The target is a Panacea domain-containing protein from Gammaproteobacteria.

Target sequence: MVSLNKRFSFNEDKAIETIVYVASKAPIPDVYHLAKICYFADLLHMQRFGRPIFGDVYIKMENGPVPSKIYNLFKAVRDFSDHKLVSEFSVQGRTTIKALRDYDEDEFSASDLICLNESIETHGTKTFKQLKDESHDSAWESAQDNREIEYVEMIKTLPNGEDLIRHLSYC

The binder is a helical, 79-residue minibinder with this starting sequence: SLEELIKELYEVQSEFKALINKEEYSEEDIEKLKEIIKRFEELIKEFEAVGGEDKEVRKYITFAKQMILKIKEILEEAQ

Backbone model:
């Protein structure tokens, strides 16, 4: 198991706020856009600030990387498996996310919001095919189907990936 | 008691979850869904009676309300 993947722990509170935030701000607030917005926001945050936003576990799926723990939160609401989460957001139809409250700014750093906003602006109106093609990157290709994508492979897709890997080796 | 109400809520929810992702709904399914709405509505009244201002009780009330809304969405599409 890659040591970087164990270094980053999942922040569930921030992940819930991210779902609420993206559902409120994204032009197409479905689970697929959420997943790709999160993926590209994490890439941008690693590039600029040396760490992911969420500490999620990305899984290789046919349609691109999926933040598996954020996706589990979505499924818990869609499937009514968590009575607490259904007060935060709802799922209309099978895929559309509706925020049921305003987001809490205190759950985000300034860098988190910068990267989320840039990802929403860049990717929020893209088609399914555009997002699929763009997210079928070398990190996605490196993993086995339905298995974890390593953070080291995600970092390798970045312009400064070699320097980031070297920096993280000393931390 | 609150514990008995929560237990009953999850029993009704088990019936709800058996039905909520079907592509087609029979007349029997539709009648079951309508009955489930009535059972959730009664549970909401009972939760309100035992502690409608309690934060944890309100989460269960919201939960039942969200399941009712999902059923209504299904019933509208089935028409």
């Amino acid at each position: 198991m890659v040591s970087l993947n164990k270094r980053f722990s999942f922040n569930e509170d921030k992940a819930i706020e991210t779902i609420v935030y993206v559902a409120s701000k994204a032009p197409i607030p479905d689970v697929y856009h959420l997943a790709k917005i999160c993926y590209f926001a994490d890439l941008l945050h690693m590039q600029r600030f040396g760490r992911p936003i969420f500490g999620d576990v990305y899984i290789k799926m046919e349609n691109g990387p999926v933040p598996s723990k954020i996706y589990n939160l979505f499924k818990a609401v869609r499937d009514f498996s968590d009575h607490k989460l259904v007060s935060e957001f709802s799922v209309q139809g099978r895929t559309t996310i509706k925020a049921l409250r305003d987001y809490d700014e205190d759950e985000f750093s300034a860098s988190d919001l910068i990267c989320l906003n840039e990802s929403i602006e860049t990717h929020g109106t893209k088609t399914f095919k555009q997002l699929k093609d763009e997210s079928h990157d070398s990190a996605w290709e490196s993993a086995q189907d339905n298995r974890e994508i390593e953070y080291v492979e995600m970092i390798k897709t970045l312009p400064n990936g070699e320097d980031l890997i070297r920096h993280l080796s000393y931390c | 008691s609150l514990e008995e109400l929560i237990k009953e809520l999850y029993e009704v929810q088990s019936e709800f979850k058996a039905l909520i992702n079907k592509e087609e709904y029979s007349e029997e399914d539709i009648e079951k869904l309508k009955e489930i709405i009535k059972r959730f509505e009664e549970l909401i009244k009972e939760f309100e009676a035992v502690g409608g201002e309690d934060k944890e009780v309100r989460k269960y009330i919201t939960f039942a309300k969200q399941m009712i809304l999902k059923i209504k969405e299904i019933l509208e599409e089935a028409q």

The site includes a target loop running from F80 to H83, the helical residues on either side, and a strand leading through V91 and Q92 to G93 and R94. The binder faces it mainly with helices 1 and 3. Below, residues numbered 77 or higher belong to the target, and all others to the binder.

All structures and changes in binding are computed rather than measured. Each mutant is compared with the parent, the best design so far.

## E56R

E56, on binder helix 3, only grazes target K84. Does E56R improve binding?

No, a large regression is predicted, and the mutant cannot be placed reliably on the target. Arginine may repel the nearby lysine, whereas glutamate offers it an opposite charge.

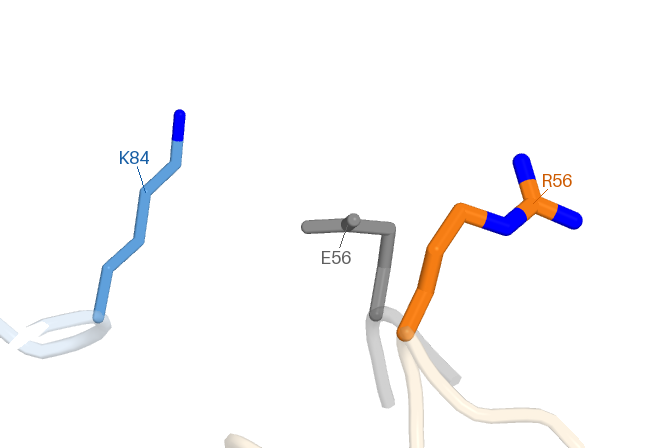
E56R beside target K84, with the old side chain gray, the new one orange and target residues blue. These views use one predicted model apiece and draw its polar contacts as dashes; the text counts only contacts that most of the models share.

## E73S

E73, on helix 3, hydrogen-bonds to the backbone of target G93. Is E73S affinity-enhancing, affinity-reducing or neutral?

It is predicted to reduce affinity. Serine makes no lasting contact, and binder N21 loses its hydrogen bond to R94. The side chain is probably too short to reach G93.

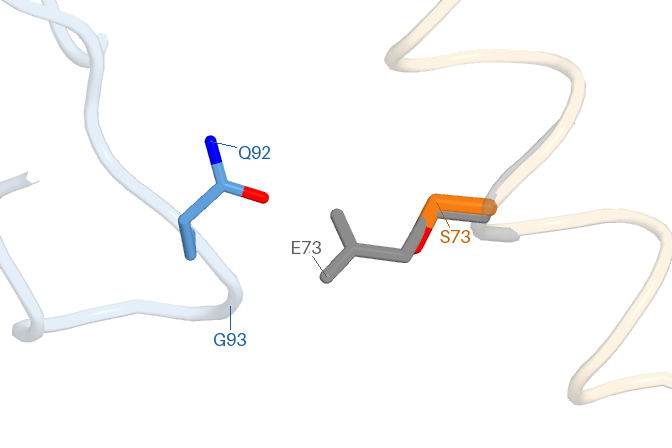
E73S with target Q92 and G93.

## I20L

I20, in the loop after helix 1, rests against target F80. What does I20L do to the interaction?

It tightens the modelled interaction and is carried forward. Leucine keeps the F80 contact and also meets D79. Moving the branch farther from the backbone seems to fit the same hydrophobic bulk more closely to the target.

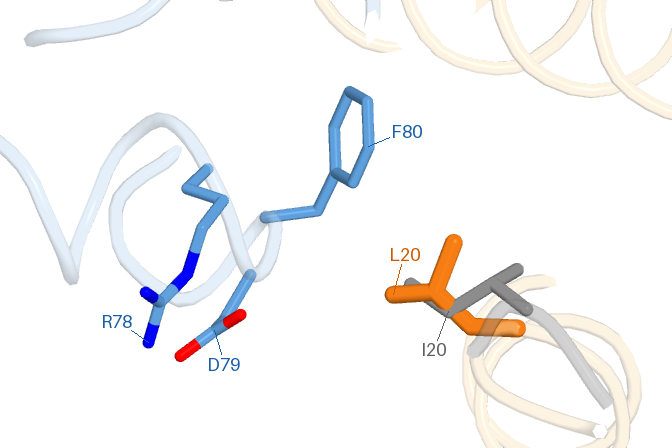
I20L with target R78, D79 and F80.

## F63L

F63, on helix 3, nestles among target F80, H83 and V86. Is F63L an improvement?

No, predicted binding falls. Leucine touches the same residues, but contacts shift around it: K17, K59 and T62 gain some packing, while L20 leaves D79 and Y10 loses its hydrogen bond to H83. The larger, flat ring probably fills this space better.

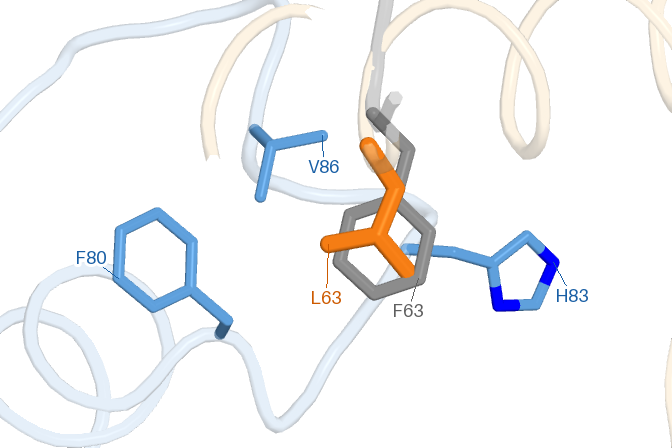
F63L with target F80, H83 and V86.

## F63S

F63S puts a small polar residue in place of that same ring among F80, H83 and V86. Does affinity rise, fall or hold?

Computed affinity falls sharply. Serine hydrogen-bonds to the H83 backbone, and contacts appear elsewhere, including a salt bridge from K59 to target E88. However, the ring's packing disappears, along with the bonds from K17 and K70 to the target backbone. New polar contacts apparently cannot replace a well-buried hydrophobic group.

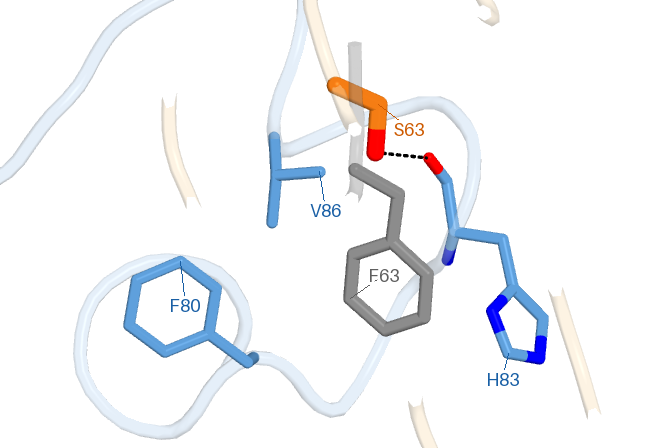
F63S with target F80, H83 and V86.

## E73Q

E73Q keeps the length of the glutamate that bonds to target G93 but removes its charge. How does the interaction respond?

It is predicted to loosen. Glutamine bonds to Q92 instead, and binder K70 loses its bond to the V91 backbone. Length alone seems insufficient, and the charge may help position K70, one helical turn away.

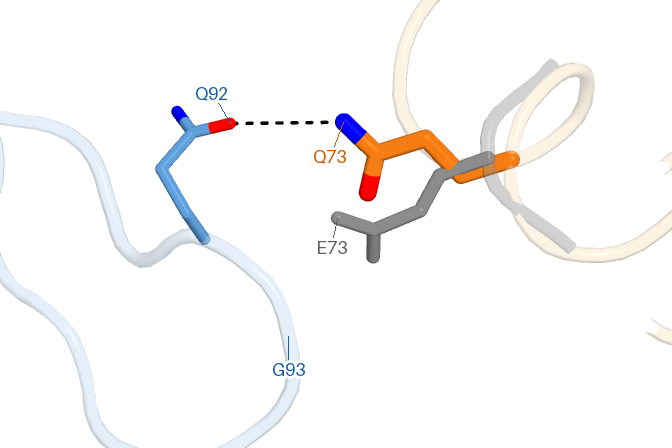
E73Q with target Q92 and G93.

## F16Y/E73Q

F16, on helix 1, lies against target F80, while E73 bonds to G93. Does F16Y/E73Q improve binding?

No, the predicted regression is large, with no dependable binding arrangement. Since E73Q alone costs less, F16Y appears to add harm in this combination, perhaps by bringing a hydroxyl into the hydrophobic packing around F80.

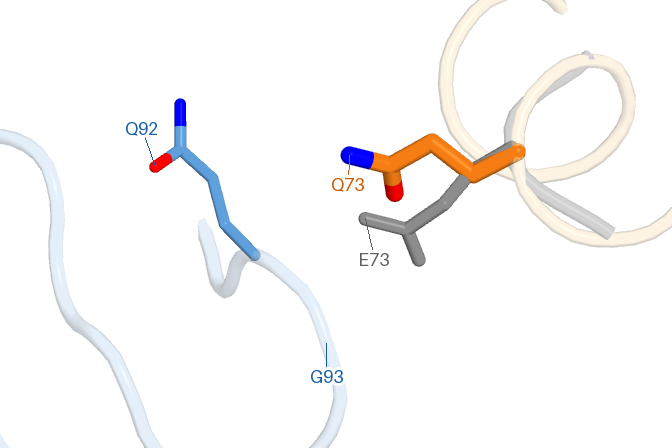
E73Q in the double mutant, laid onto the parent's pose, with target Q92 and G93.

## M67G

M67, on helix 3, also presses against target F80. Would you class M67G as enhancing, reducing or neutral?

It strongly reduces predicted affinity. Glycine hardly reaches F80, and K17 loses its bond to D79, although Q66 now meets F80 and L100. Removing the side chain probably leaves a cavity, and glycine may also destabilise the helix.

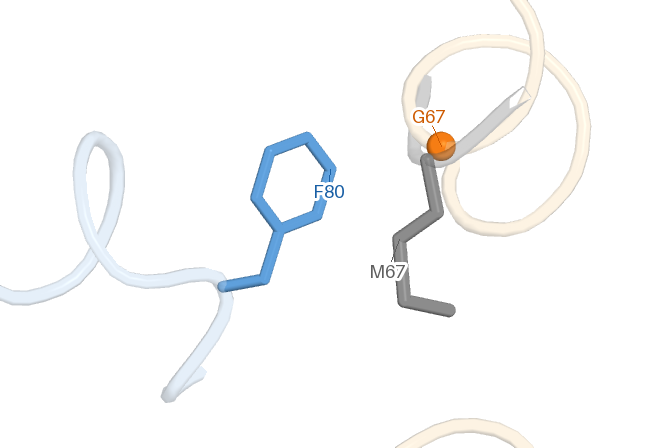
M67G with target F80.

## E73D

E73D keeps the charge of the residue bonded to target G93 but shortens it by one carbon. What happens to the interaction?

The modelled interaction loosens. Aspartate finds no stable partner, and K70 again loses its bond to V91. Together, serine, glutamine and aspartate suggest that this position needs both glutamate's reach and its charge.

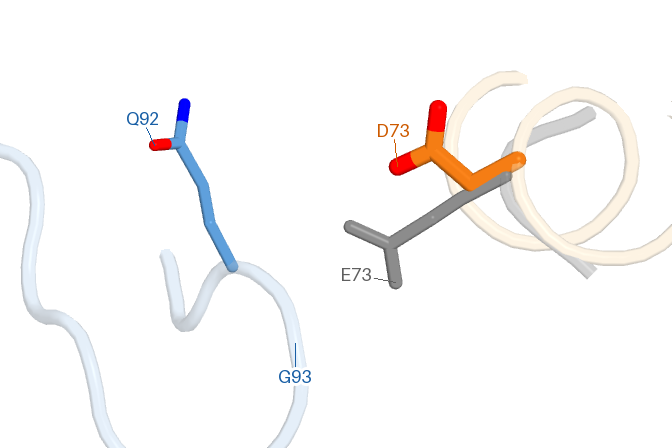
E73D with target Q92 and G93.

## Y10N

Y10, on helix 1, hydrogen-bonds to target H83. Does Y10N make a better binder?

No, binding is predicted to be far worse, and the complex has no clear geometry. Asparagine can form hydrogen bonds, but it probably lacks the reach and surface of the tyrosine ring.

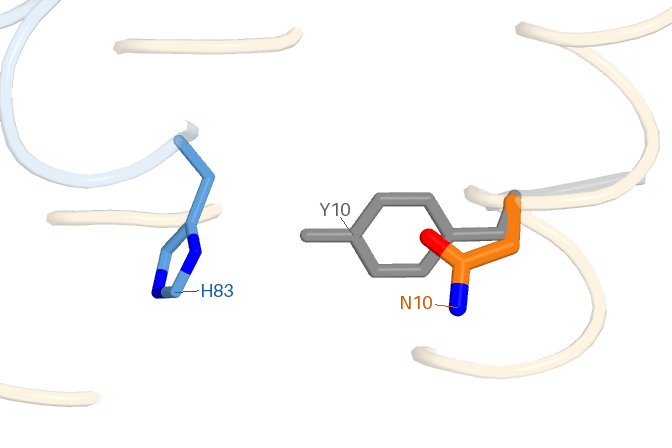
Y10N laid onto the parent's pose, with target H83.

## K70Y

K70, on helix 3, lies along target F80 and hydrogen-bonds to the backbone of V91 and G93. Does K70Y enhance, reduce or preserve affinity?

A large reduction is predicted, and the binder's placement becomes uncertain. Lysine combines a flexible hydrocarbon stem with an amino tip suited to backbone carbonyls. A rigid ring probably cannot do both jobs here.

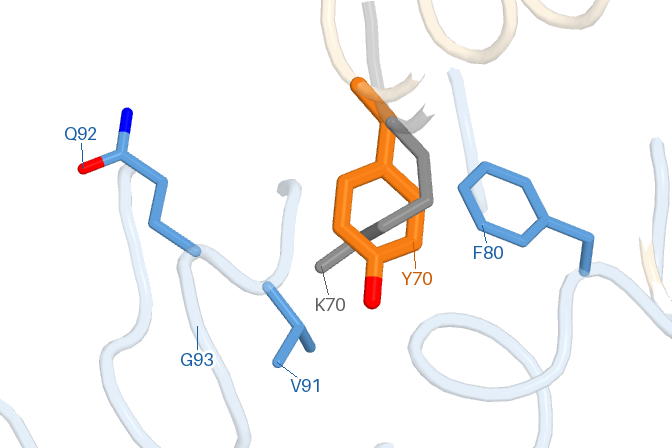
K70Y with target F80, V91, Q92 and G93.

## E56I/K70M

E56 brushes target K84, and K70 links F80 with V91 and G93. What does E56I/K70M, which makes both hydrophobic, do to the interaction?

It is expected to loosen it greatly, and no convincing complex emerges. Methionine lacks lysine's hydrogen-bonding tip, and isoleucine offers K84 no opposite charge. Either or both could be responsible.

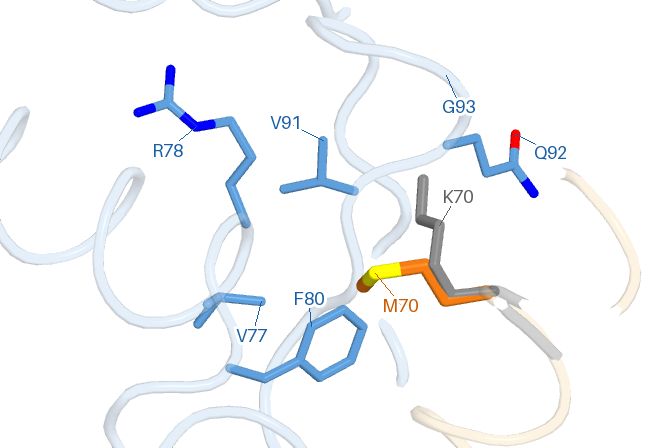
K70M in the double mutant, laid onto the parent's pose, with target residues including F80, V91 and G93.

## F16M/T62D

F16 touches target F80, while T62, on helix 3, sits against S87. Is F16M/T62D an improvement?

No, it is a large predicted regression. Methionine still meets F80, but aspartate only skims V86 and S87. L20 loses its packing against D79 and F80, and K17 its bond to S81. Losing the ring may disturb the cluster around F80, and aspartate may be costly to bury, but the effects cannot be separated.

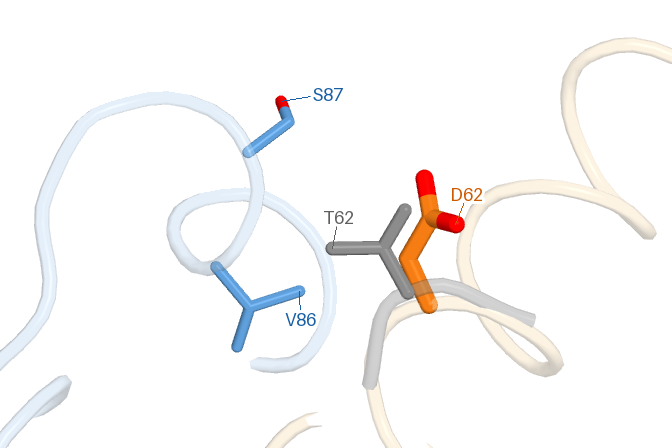
T62D with target V86 and S87.

## Q13R

Q13, on helix 1, hydrogen-bonds to the backbone of target F80. Is Q13R affinity-enhancing, affinity-reducing or neutral?

It enhances predicted affinity and joins I20L in the parent. Arginine bonds to the backbone of both F80 and S81. Y10 gains contacts with D82 and the H83 backbone, and K59 meets H83, while K17 lets go of S81 and T62 of S87. Arginine's reach and extra donors probably suit this loop, as may its positive charge near D79 and D82.

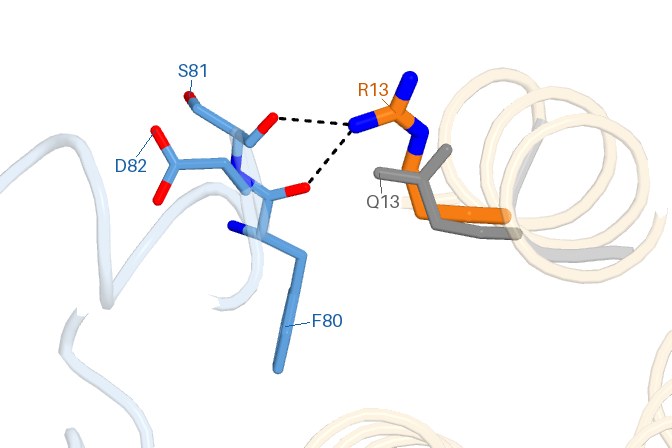
Q13R with target F80, S81 and D82.

## Y10W/F63D

Y10 now touches target D82 and bonds to H83, while F63 sits among F80, D82, H83 and V86. How does Y10W/F63D affect the interaction?

The predicted interaction is much looser, with no trustworthy placement. Burying aspartate near D82 is a plausible cause, consistent with the other F63 mutants. Tryptophan also removes the Y10 hydroxyl, however, so neither substitution can be blamed alone.

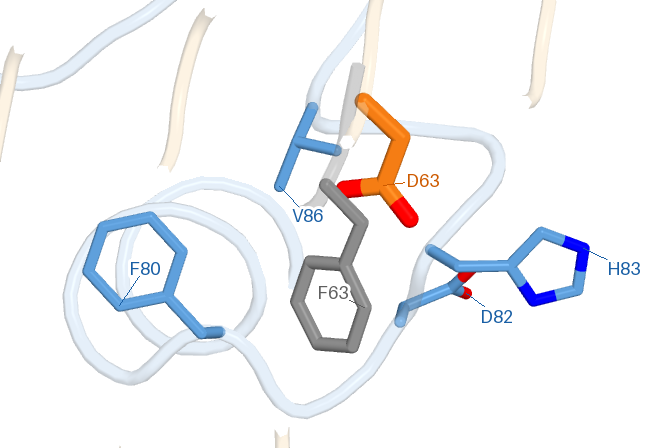
F63D with target F80, D82, H83 and V86.

## K17R/K59Y

K17, on helix 1, bonds to the backbone of target D79, and K59, on helix 3, leans on H83. Does K17R/K59Y improve binding?

Yes, an improvement is predicted, and both substitutions are kept. Arginine retains the D79 bond, while tyrosine lies against K84. E56 forms a salt bridge with K84, T62 regains S87 and Q66 meets V86, although Y10 loses its contacts with D82 and H83. The ring may steady K84 beside E56, but neither substitution is tested alone.

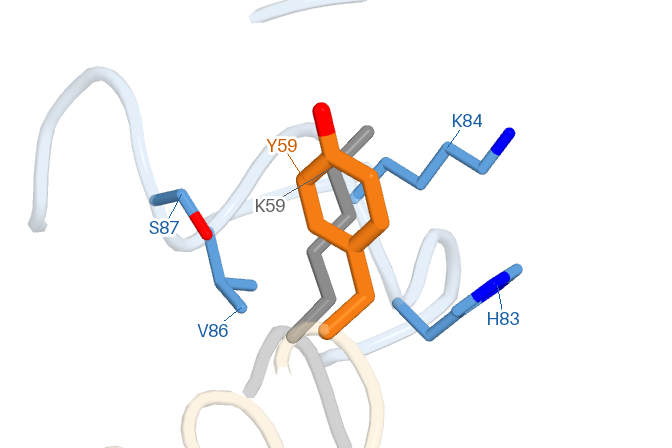
K59Y with target H83, K84, V86 and S87.

## What the target wants

The best design is Q13R/K17R/I20L/K59Y, predicted to bind far better than the start, with a confidently modelled interface.

Final sequence: SLEELIKELYEVRSEFRALLNKEEYSEEDIEKLKEIIKRFEELIKEFEAVGGEDKEVRYYITFAKQMILKIKEILEEAQ

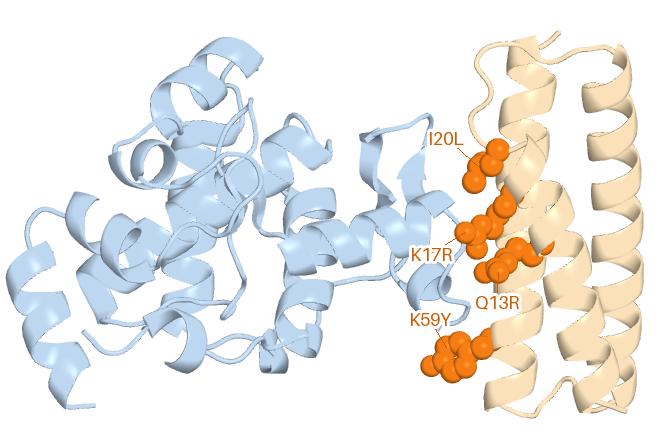
The final complex, with the target pale blue, the binder pale orange and the substituted side chains as orange spheres.

The predictions favor a hydrophobic cradle for target F80, built from binder F16, L20, F63, M67 and the stem of K70. Leucine suits position 20 better than isoleucine, and phenylalanine is the best residue tried at 63, where it also meets H83 and V86.

Around that core, they favor long polar side chains that reach the target backbone: arginine at 13, a basic residue at 17, lysine at 70 and glutamate at 73. Near target K84 they favor glutamate at 56, with tyrosine at 59 supported only alongside K17R. Tyrosine at 10 is worth keeping, though the final contacts do not explain its role.

They disfavor shrinking the core residues or making them polar, shortening or neutralising E73, replacing K70 with a ring, and putting a positive charge at 56.